# Design review: a minibinder against HisH

The target was HisH from Pseudomonadota, the glutaminase subunit of imidazole glycerol phosphate synthase. The site spanned several strands and neighboring loops, which the 75-residue binder met mainly through its first helix and the following loop.

Target sequence: MNIAIIDYGSGNIRSAFKALERARNDLNIIGSVQVVDKPKDVDQATHIILPGVGAFGDCIRALNNLEGMRDALDKAVIREGKPFLGICVGMQLLSKLGIEFGEHSGLGWLNSKVIPIEPTHPDMKIPHMGWNDITISKTHPIFEGISNGDHVYFVHSYHMSCKNKQDIIATVNYGFPVIAAVGKENIVGVQFHPEKSQAKGLKCLQNFIKWRP

Starting binder sequence: MRERSERERRERAERRRREQDEFQKALEKVWDVFDLDDPSMGKLSIGSPEFKEVVKNASPELKAAYQAYLEEQRQ

All structures and outcomes described here were computed predictions, unverified by experiment. Each mutant was built on, and compared with, the best design so far, called the incumbent.

## The first helix and the adjoining loop

The first mutant combined R17Y, E28M, W31L and S45N. On the target, the old arginine had rested against Phe101 and Pro116, while the glutamate had touched Val53 and hydrogen-bonded to the Gly54 backbone. The tryptophan had contacted Met129, Tyr153 and Lys196, and the serine had grazed Met129.

The calculation favored the set, which became the incumbent. In a shifted pose, the tyrosine lay against target Ala55, Glu100 and Phe101, hydrogen-bonding to Glu100. The methionine covered target Val53 and Val155, the leucine met Tyr153 and Val155, and the asparagine bonded to the Trp131 backbone. Better nonpolar packing around Val155 may have helped, but no single change could be credited.

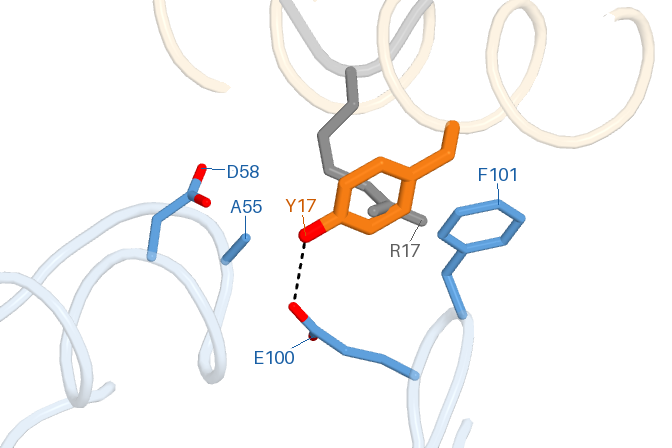
R17Y near target Ala55, Asp58, Glu100 and Phe101 (blue), with the old side chain gray, the new one orange and the old binder laid onto the new pose. Throughout, dashed lines are the polar contacts of just the one model drawn; the description keeps to bonds found in a majority of the models.

L44I altered a binder loop residue whose backbone hydrogen-bonded to target Trp131. It was predicted to be beneficial and was kept. Isoleucine made the same bond, so the contacts did not explain the gain.

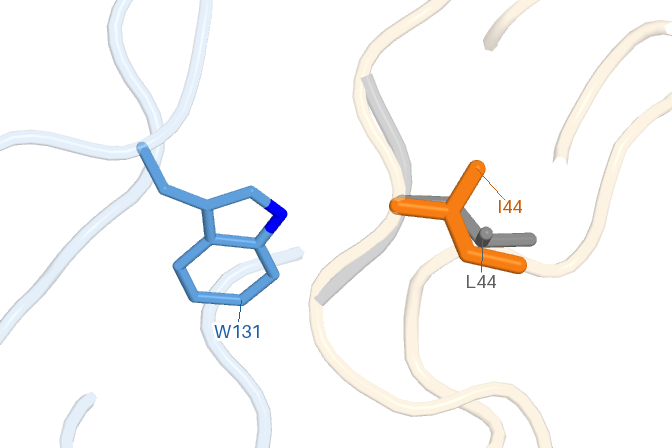
L44I beside target Trp131.

Binder Asp37 lay against target Lys196 and hydrogen-bonded to the Gln198 backbone. D37A was strongly disfavored by the calculation, leaving no reliable pose. Alanine cannot form side-chain hydrogen bonds or complement a nearby lysine's charge, so the loop probably lost an anchor.

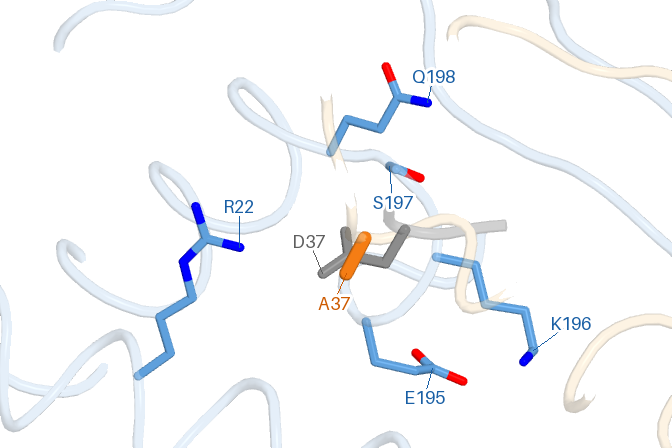
D37A with target Arg22, Glu195, Lys196, Ser197 and Gln198.

I46R replaced a loop isoleucine that only brushed target Met129 and Tyr153. It was predicted to weaken binding greatly, and the binder could not be placed with confidence. A long, charged side chain may have been hard to accommodate beside this largely nonpolar patch.

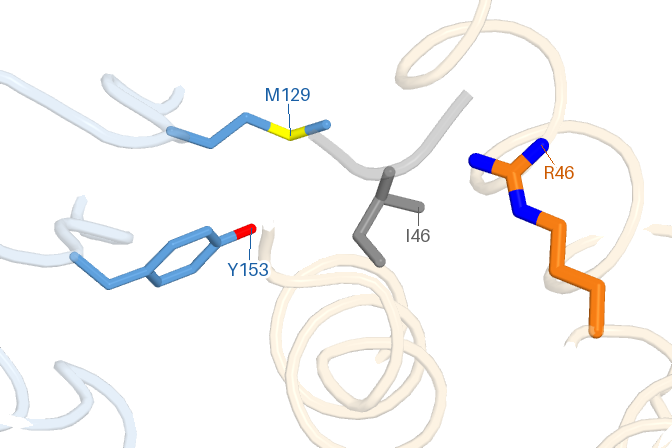
I46R laid onto the earlier pose, near target Met129 and Tyr153.

Y17K, L27E, N45T and I46M came together. The tyrosine had contacted target Glu100 and Phe101, the leucine Met129 and Val155, the asparagine the Trp131 backbone, and the isoleucine, lightly, Met129 and Tyr153. The mutant was predicted to be highly deleterious and had no dependable pose. Burying a glutamate at binder position 27 was a plausible cause, though not an isolated one.

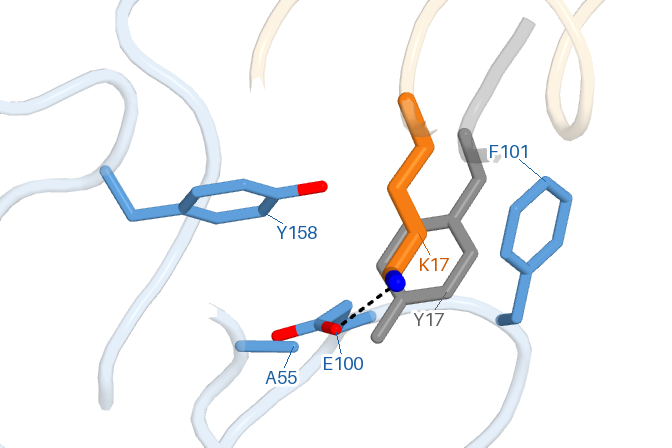
Y17K with target Ala55, Glu100, Phe101 and Tyr158.

## The helix end near target Tyr153 and Lys196

Binder Leu31 nestled against target Tyr153, Val155 and Lys196, with its backbone bonded to that lysine. The calculation heavily disfavored L31D and gave no trustworthy pose. Aspartate likely sacrificed nonpolar packing while putting a charge where it would have to shed water.

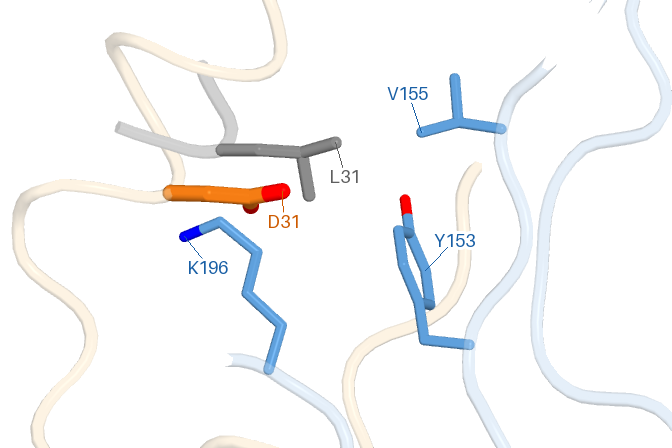
L31D with target Tyr153, Val155 and Lys196.

L31Y exchanged the same leucine for an aromatic residue. Binding was predicted to weaken. The tyrosine packed against and hydrogen-bonded to target Tyr153, but packing with Val155 and Lys196 disappeared, and binder Leu36 left target Trp131. The added bond apparently did not make up for the loss of leucine's compact fit.

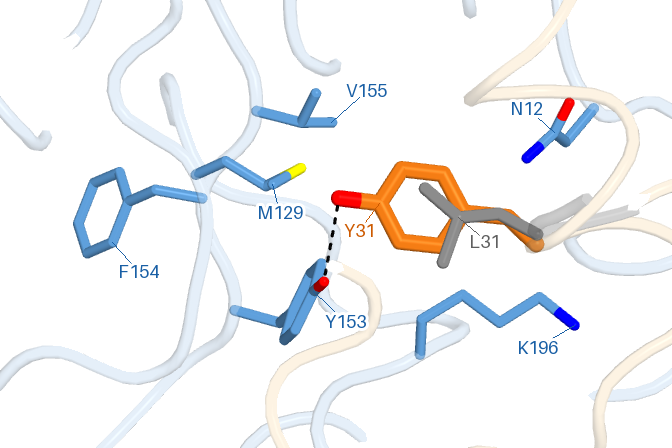
L31Y among target Met129, Tyr153, Val155 and Lys196.

Another mutant carried R10L, F23L, D32Y and L36I. The arginine had touched target Phe101, the phenylalanine Pro127, and the aspartate, faintly, Asn12 and Lys196. The leucine had rested on target Trp131 and Tyr153, with a backbone bond to Gln198. This combination was strongly disfavored by the calculation. No reliable pose emerged, and the damage could not be assigned to one change.

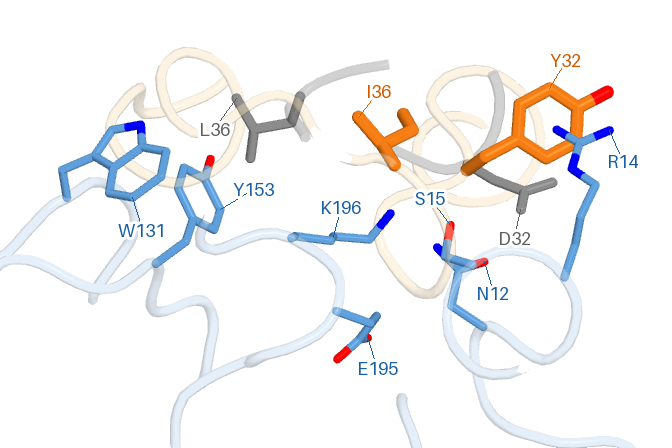
L36I and D32Y laid onto the earlier pose, near target Asn12, Trp131, Tyr153 and Lys196.

D38G removed the side chain of a residue that scarcely reached target Gln198. It was predicted to be severely deleterious, with no settled placement of the binder. So slight a contact explained little, but glycine may have made the loop too flexible.

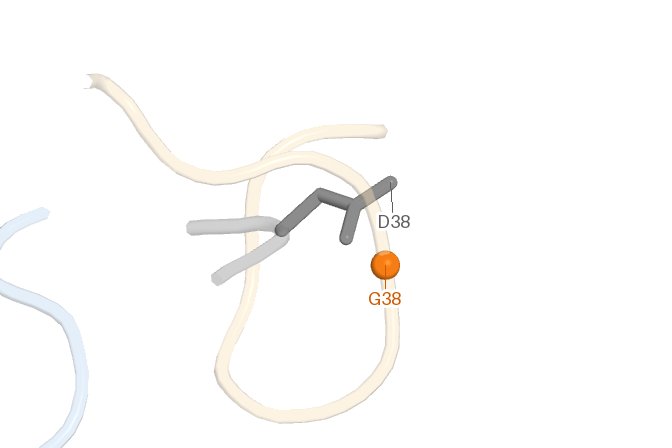
D38G laid onto the earlier pose, with no target residue close enough to draw.

Binder Val33 had no persistent target contact. V33F was disfavored by the calculation. The ring only skimmed target Arg14, and although binder Arg18 gained a salt bridge to target Asp58, it also approached the like-charged Arg61. Binder Met28 lost target Val155, suggesting an indirect cost to helix packing.

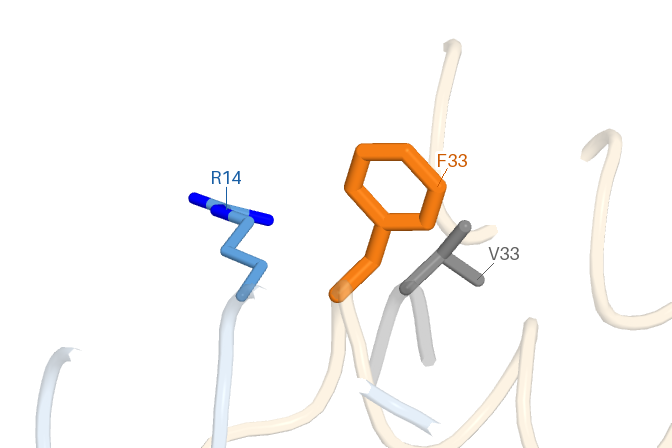
V33F near target Arg14.

## The helix face from target Phe101 to Tyr153

A13R lengthened a binder residue in marginal contact with target Phe101. The change was predicted to strengthen binding and joined the incumbent. Arginine touched Phe101 just as lightly. Elsewhere, the binder's Asp38 backbone gained a hydrogen bond to target Gln198 while bonds to target Glu100 and Ser157 were lost, leaving no clear explanation.

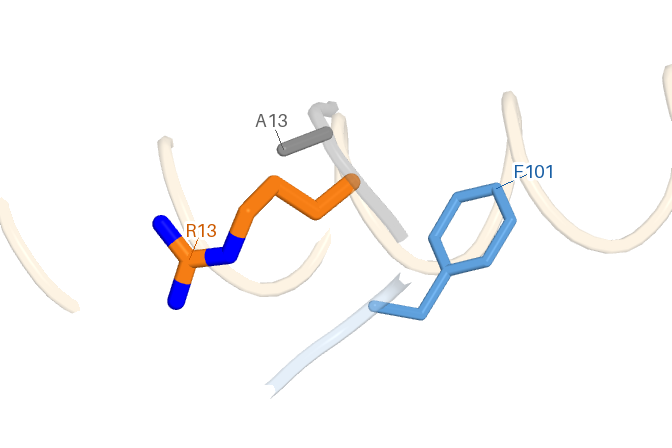
A13R beside target Phe101.

Binder Gln24 only grazed target Gly54 in this incumbent, although it had earlier hydrogen-bonded to Ser157. Q24I was predicted to be deleterious. Isoleucine lay against target Pro127, Val155 and His156, but the pose shifted, separating binder Leu27 from target Val155 and binder Leu36 from target Tyr153 and Gln198. A branched, nonpolar residue probably seated the helix less well than flexible, polar glutamine.

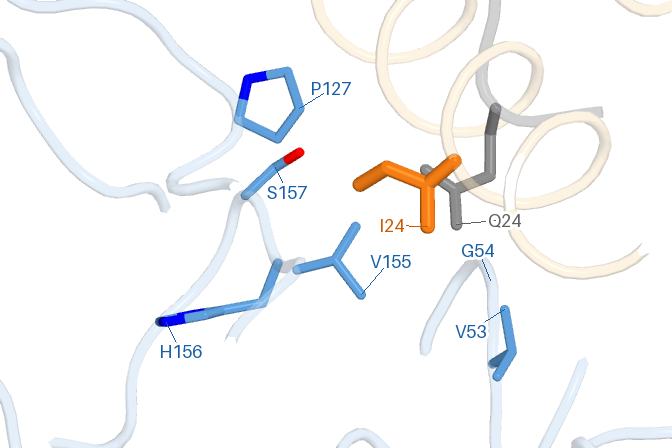
Q24I with target Gly54, Pro127, Val155, His156 and Ser157.

Y17W, F23L, L31F and L36I were tried as a group. The tyrosine had contacted target Asp58 and Phe101, and the phenylalanine Pro127. Both leucines had met target Tyr153 and Lys196, with binder Leu36 also bonding to Gln198. Binding was predicted to weaken sharply.

The tryptophan covered target Phe101 and Pro116, and binder positions 23 and 31 kept their partners, but the isoleucine retained only target Lys196. Binder Asp38 also lost its bond to target Gln198. A loosened loop was a plausible reason, though L36I was never tested alone.

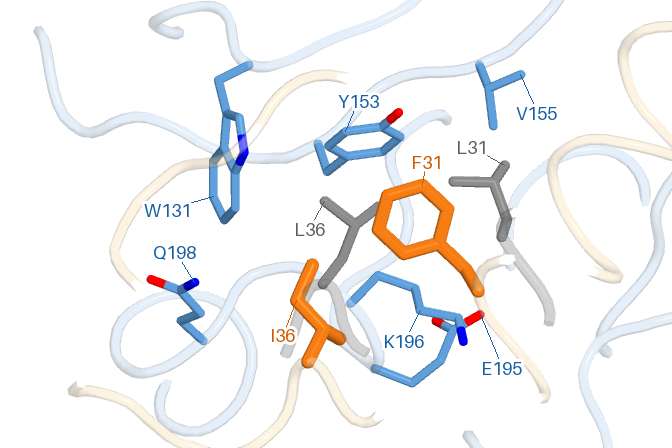
L36I and L31F with target Trp131, Tyr153, Val155, Lys196 and Gln198.

L31E replaced the leucine that sat against target Tyr153 and bonded through its backbone to Lys196. The calculation strongly disfavored it and found no convincing pose. As with aspartate, a carboxylate seemed unsuited to this nonpolar seat, despite the nearby lysine.

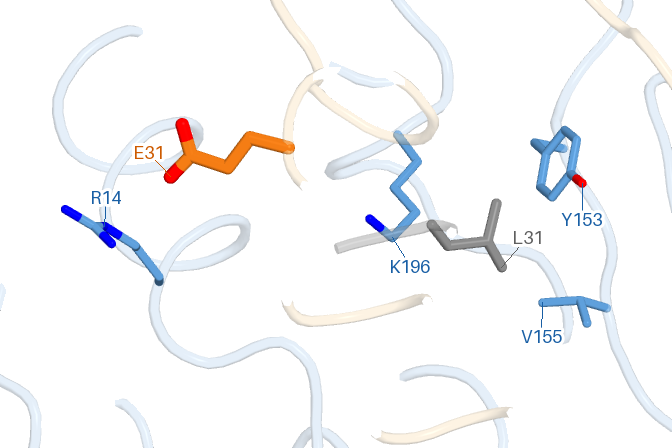
L31E laid onto the earlier pose, near target Arg14, Tyr153, Val155 and Lys196.

## The flanks of the interface

Binder Arg18 made no lasting contact with the target. R18K was favored by the calculation and carried forward. Lysine made none either, so the interface offered no reason for the improvement.

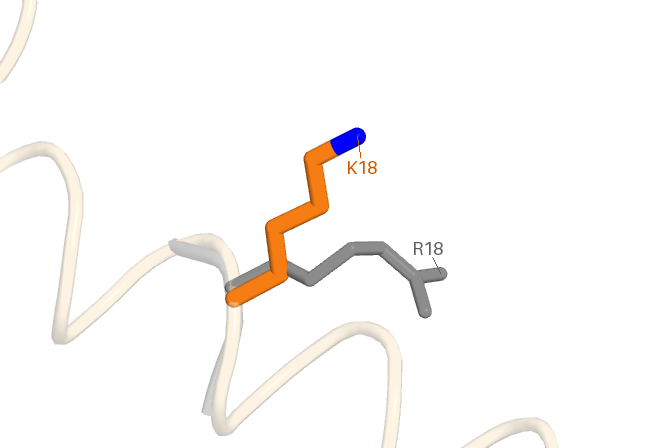
R18K, with no target residue close enough to draw.

F23L was then made alone, at the phenylalanine resting on target Pro127. It was predicted to be beneficial and entered the incumbent. Leucine preserved that contact, and although binder Leu31 lost target Val155, binder Arg16 gained a salt bridge to target Glu118. Binder Tyr17 also reached target Pro116 and hydrogen-bonded to Glu118. The smaller side chain may have let the helix settle differently, and the earlier mutants containing F23L probably suffered from their other changes.

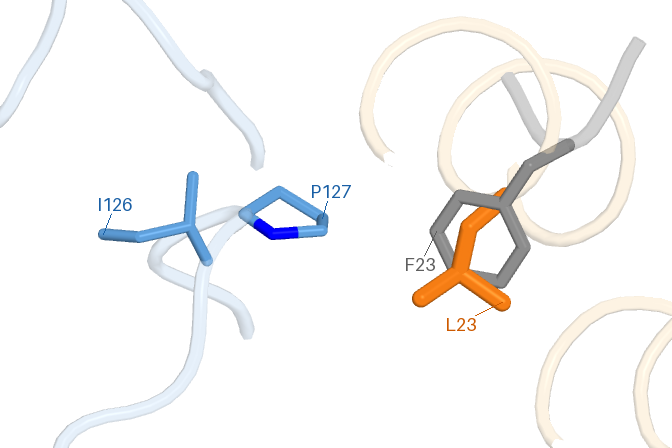
F23L beside target Ile126 and Pro127.

V33E put a charge in place of the binder valine, which still lacked a steady target partner. The predicted effect was strongly deleterious. Glutamate hardly reached target Arg14, and the pose moved, breaking the salt bridge to target Glu118 and pulling binder Leu36 off target Trp131 and Tyr153. Together with V33F, this suggested that valine helped shape the binder where helix met loop.

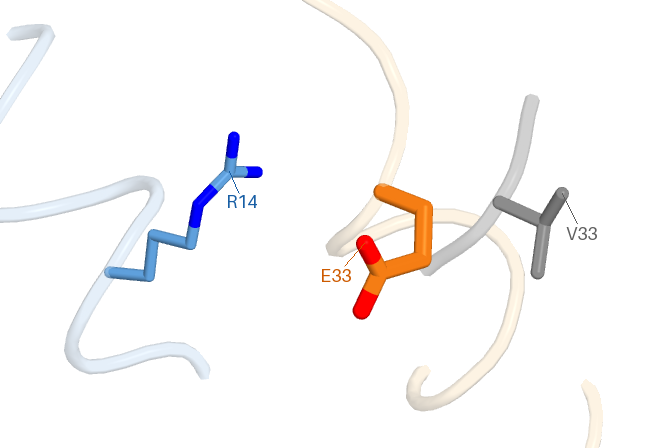
V33E near target Arg14.

A further mutant joined D21E, L31Y, D38T and K43R. Binder Asp21 had sat near the like-charged target Glu100, and the leucine against Tyr153. The binder's Asp38 backbone had bonded to target Gln198, and the lysine had lain along target Trp131 and His151. The calculation disfavored the set by a wide margin, with no reliable pose. L31Y, already disfavored alone, likely contributed, but the other effects could not be separated.

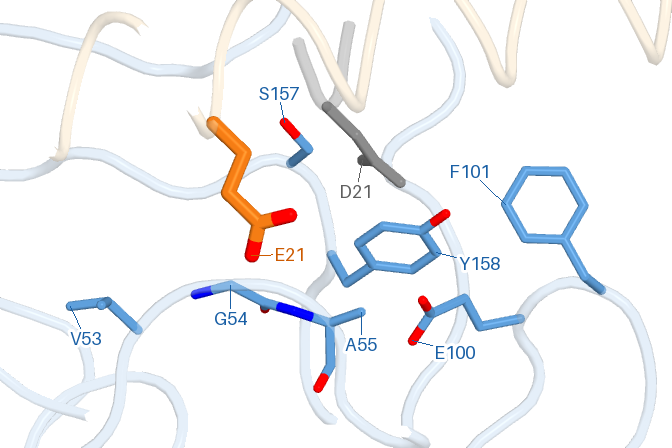
D21E laid onto the earlier pose, near target Gly54, Glu100, Phe101, Ser157 and Tyr158.

## The whole interface

The best design was the incumbent established by F23L, which also carried A13R, R17Y, R18K, E28M, W31L, L44I and S45N. The calculation greatly favored it over the start and modelled its interface with confidence.

Final binder sequence: MRERSERERRERRERRYKEQDELQKALMKVLDVFDLDDPSMGKINIGSPEFKEVVKNASPELKAAYQAYLEEQRQ

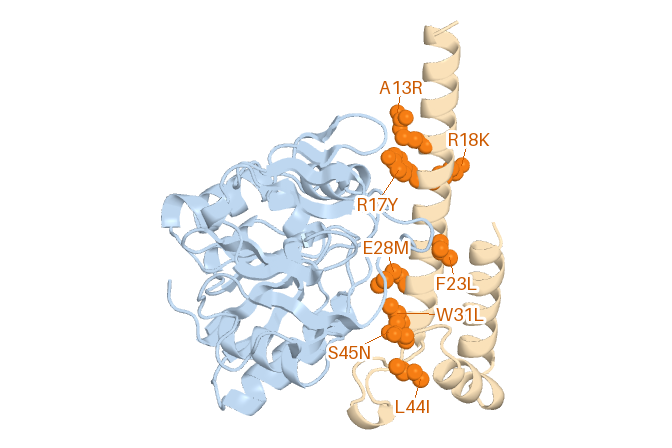
The final complex, with the target pale blue, the binder pale orange and side chains that differ from the start as orange spheres.

The predictions favored a helix with an aliphatic face: binder Leu23 on target Pro127, Leu27 on target Met129 and Val155, Met28 on target Val155, and Leu31 on target Tyr153. Polar contacts complemented it, with binder Gln24 bonding to target Ser157, and binder Arg16 and Tyr17 engaging target Glu118 while the tyrosine ring covered Phe101 and Pro116.

In the loop, the favored design kept Leu36 against target Trp131 and Tyr153, and aspartates at 37 and 38 beside target Gln198. The binder's Ile44 backbone and Asn45 side chain hydrogen-bonded to target Trp131.

The predictions argued against acidic residues or tyrosine at binder position 31, isoleucine at 24, arginine at 46, and stripping the side chains from 37 or 38. They also favored keeping binder Val33, even though it made no steady contact with the target.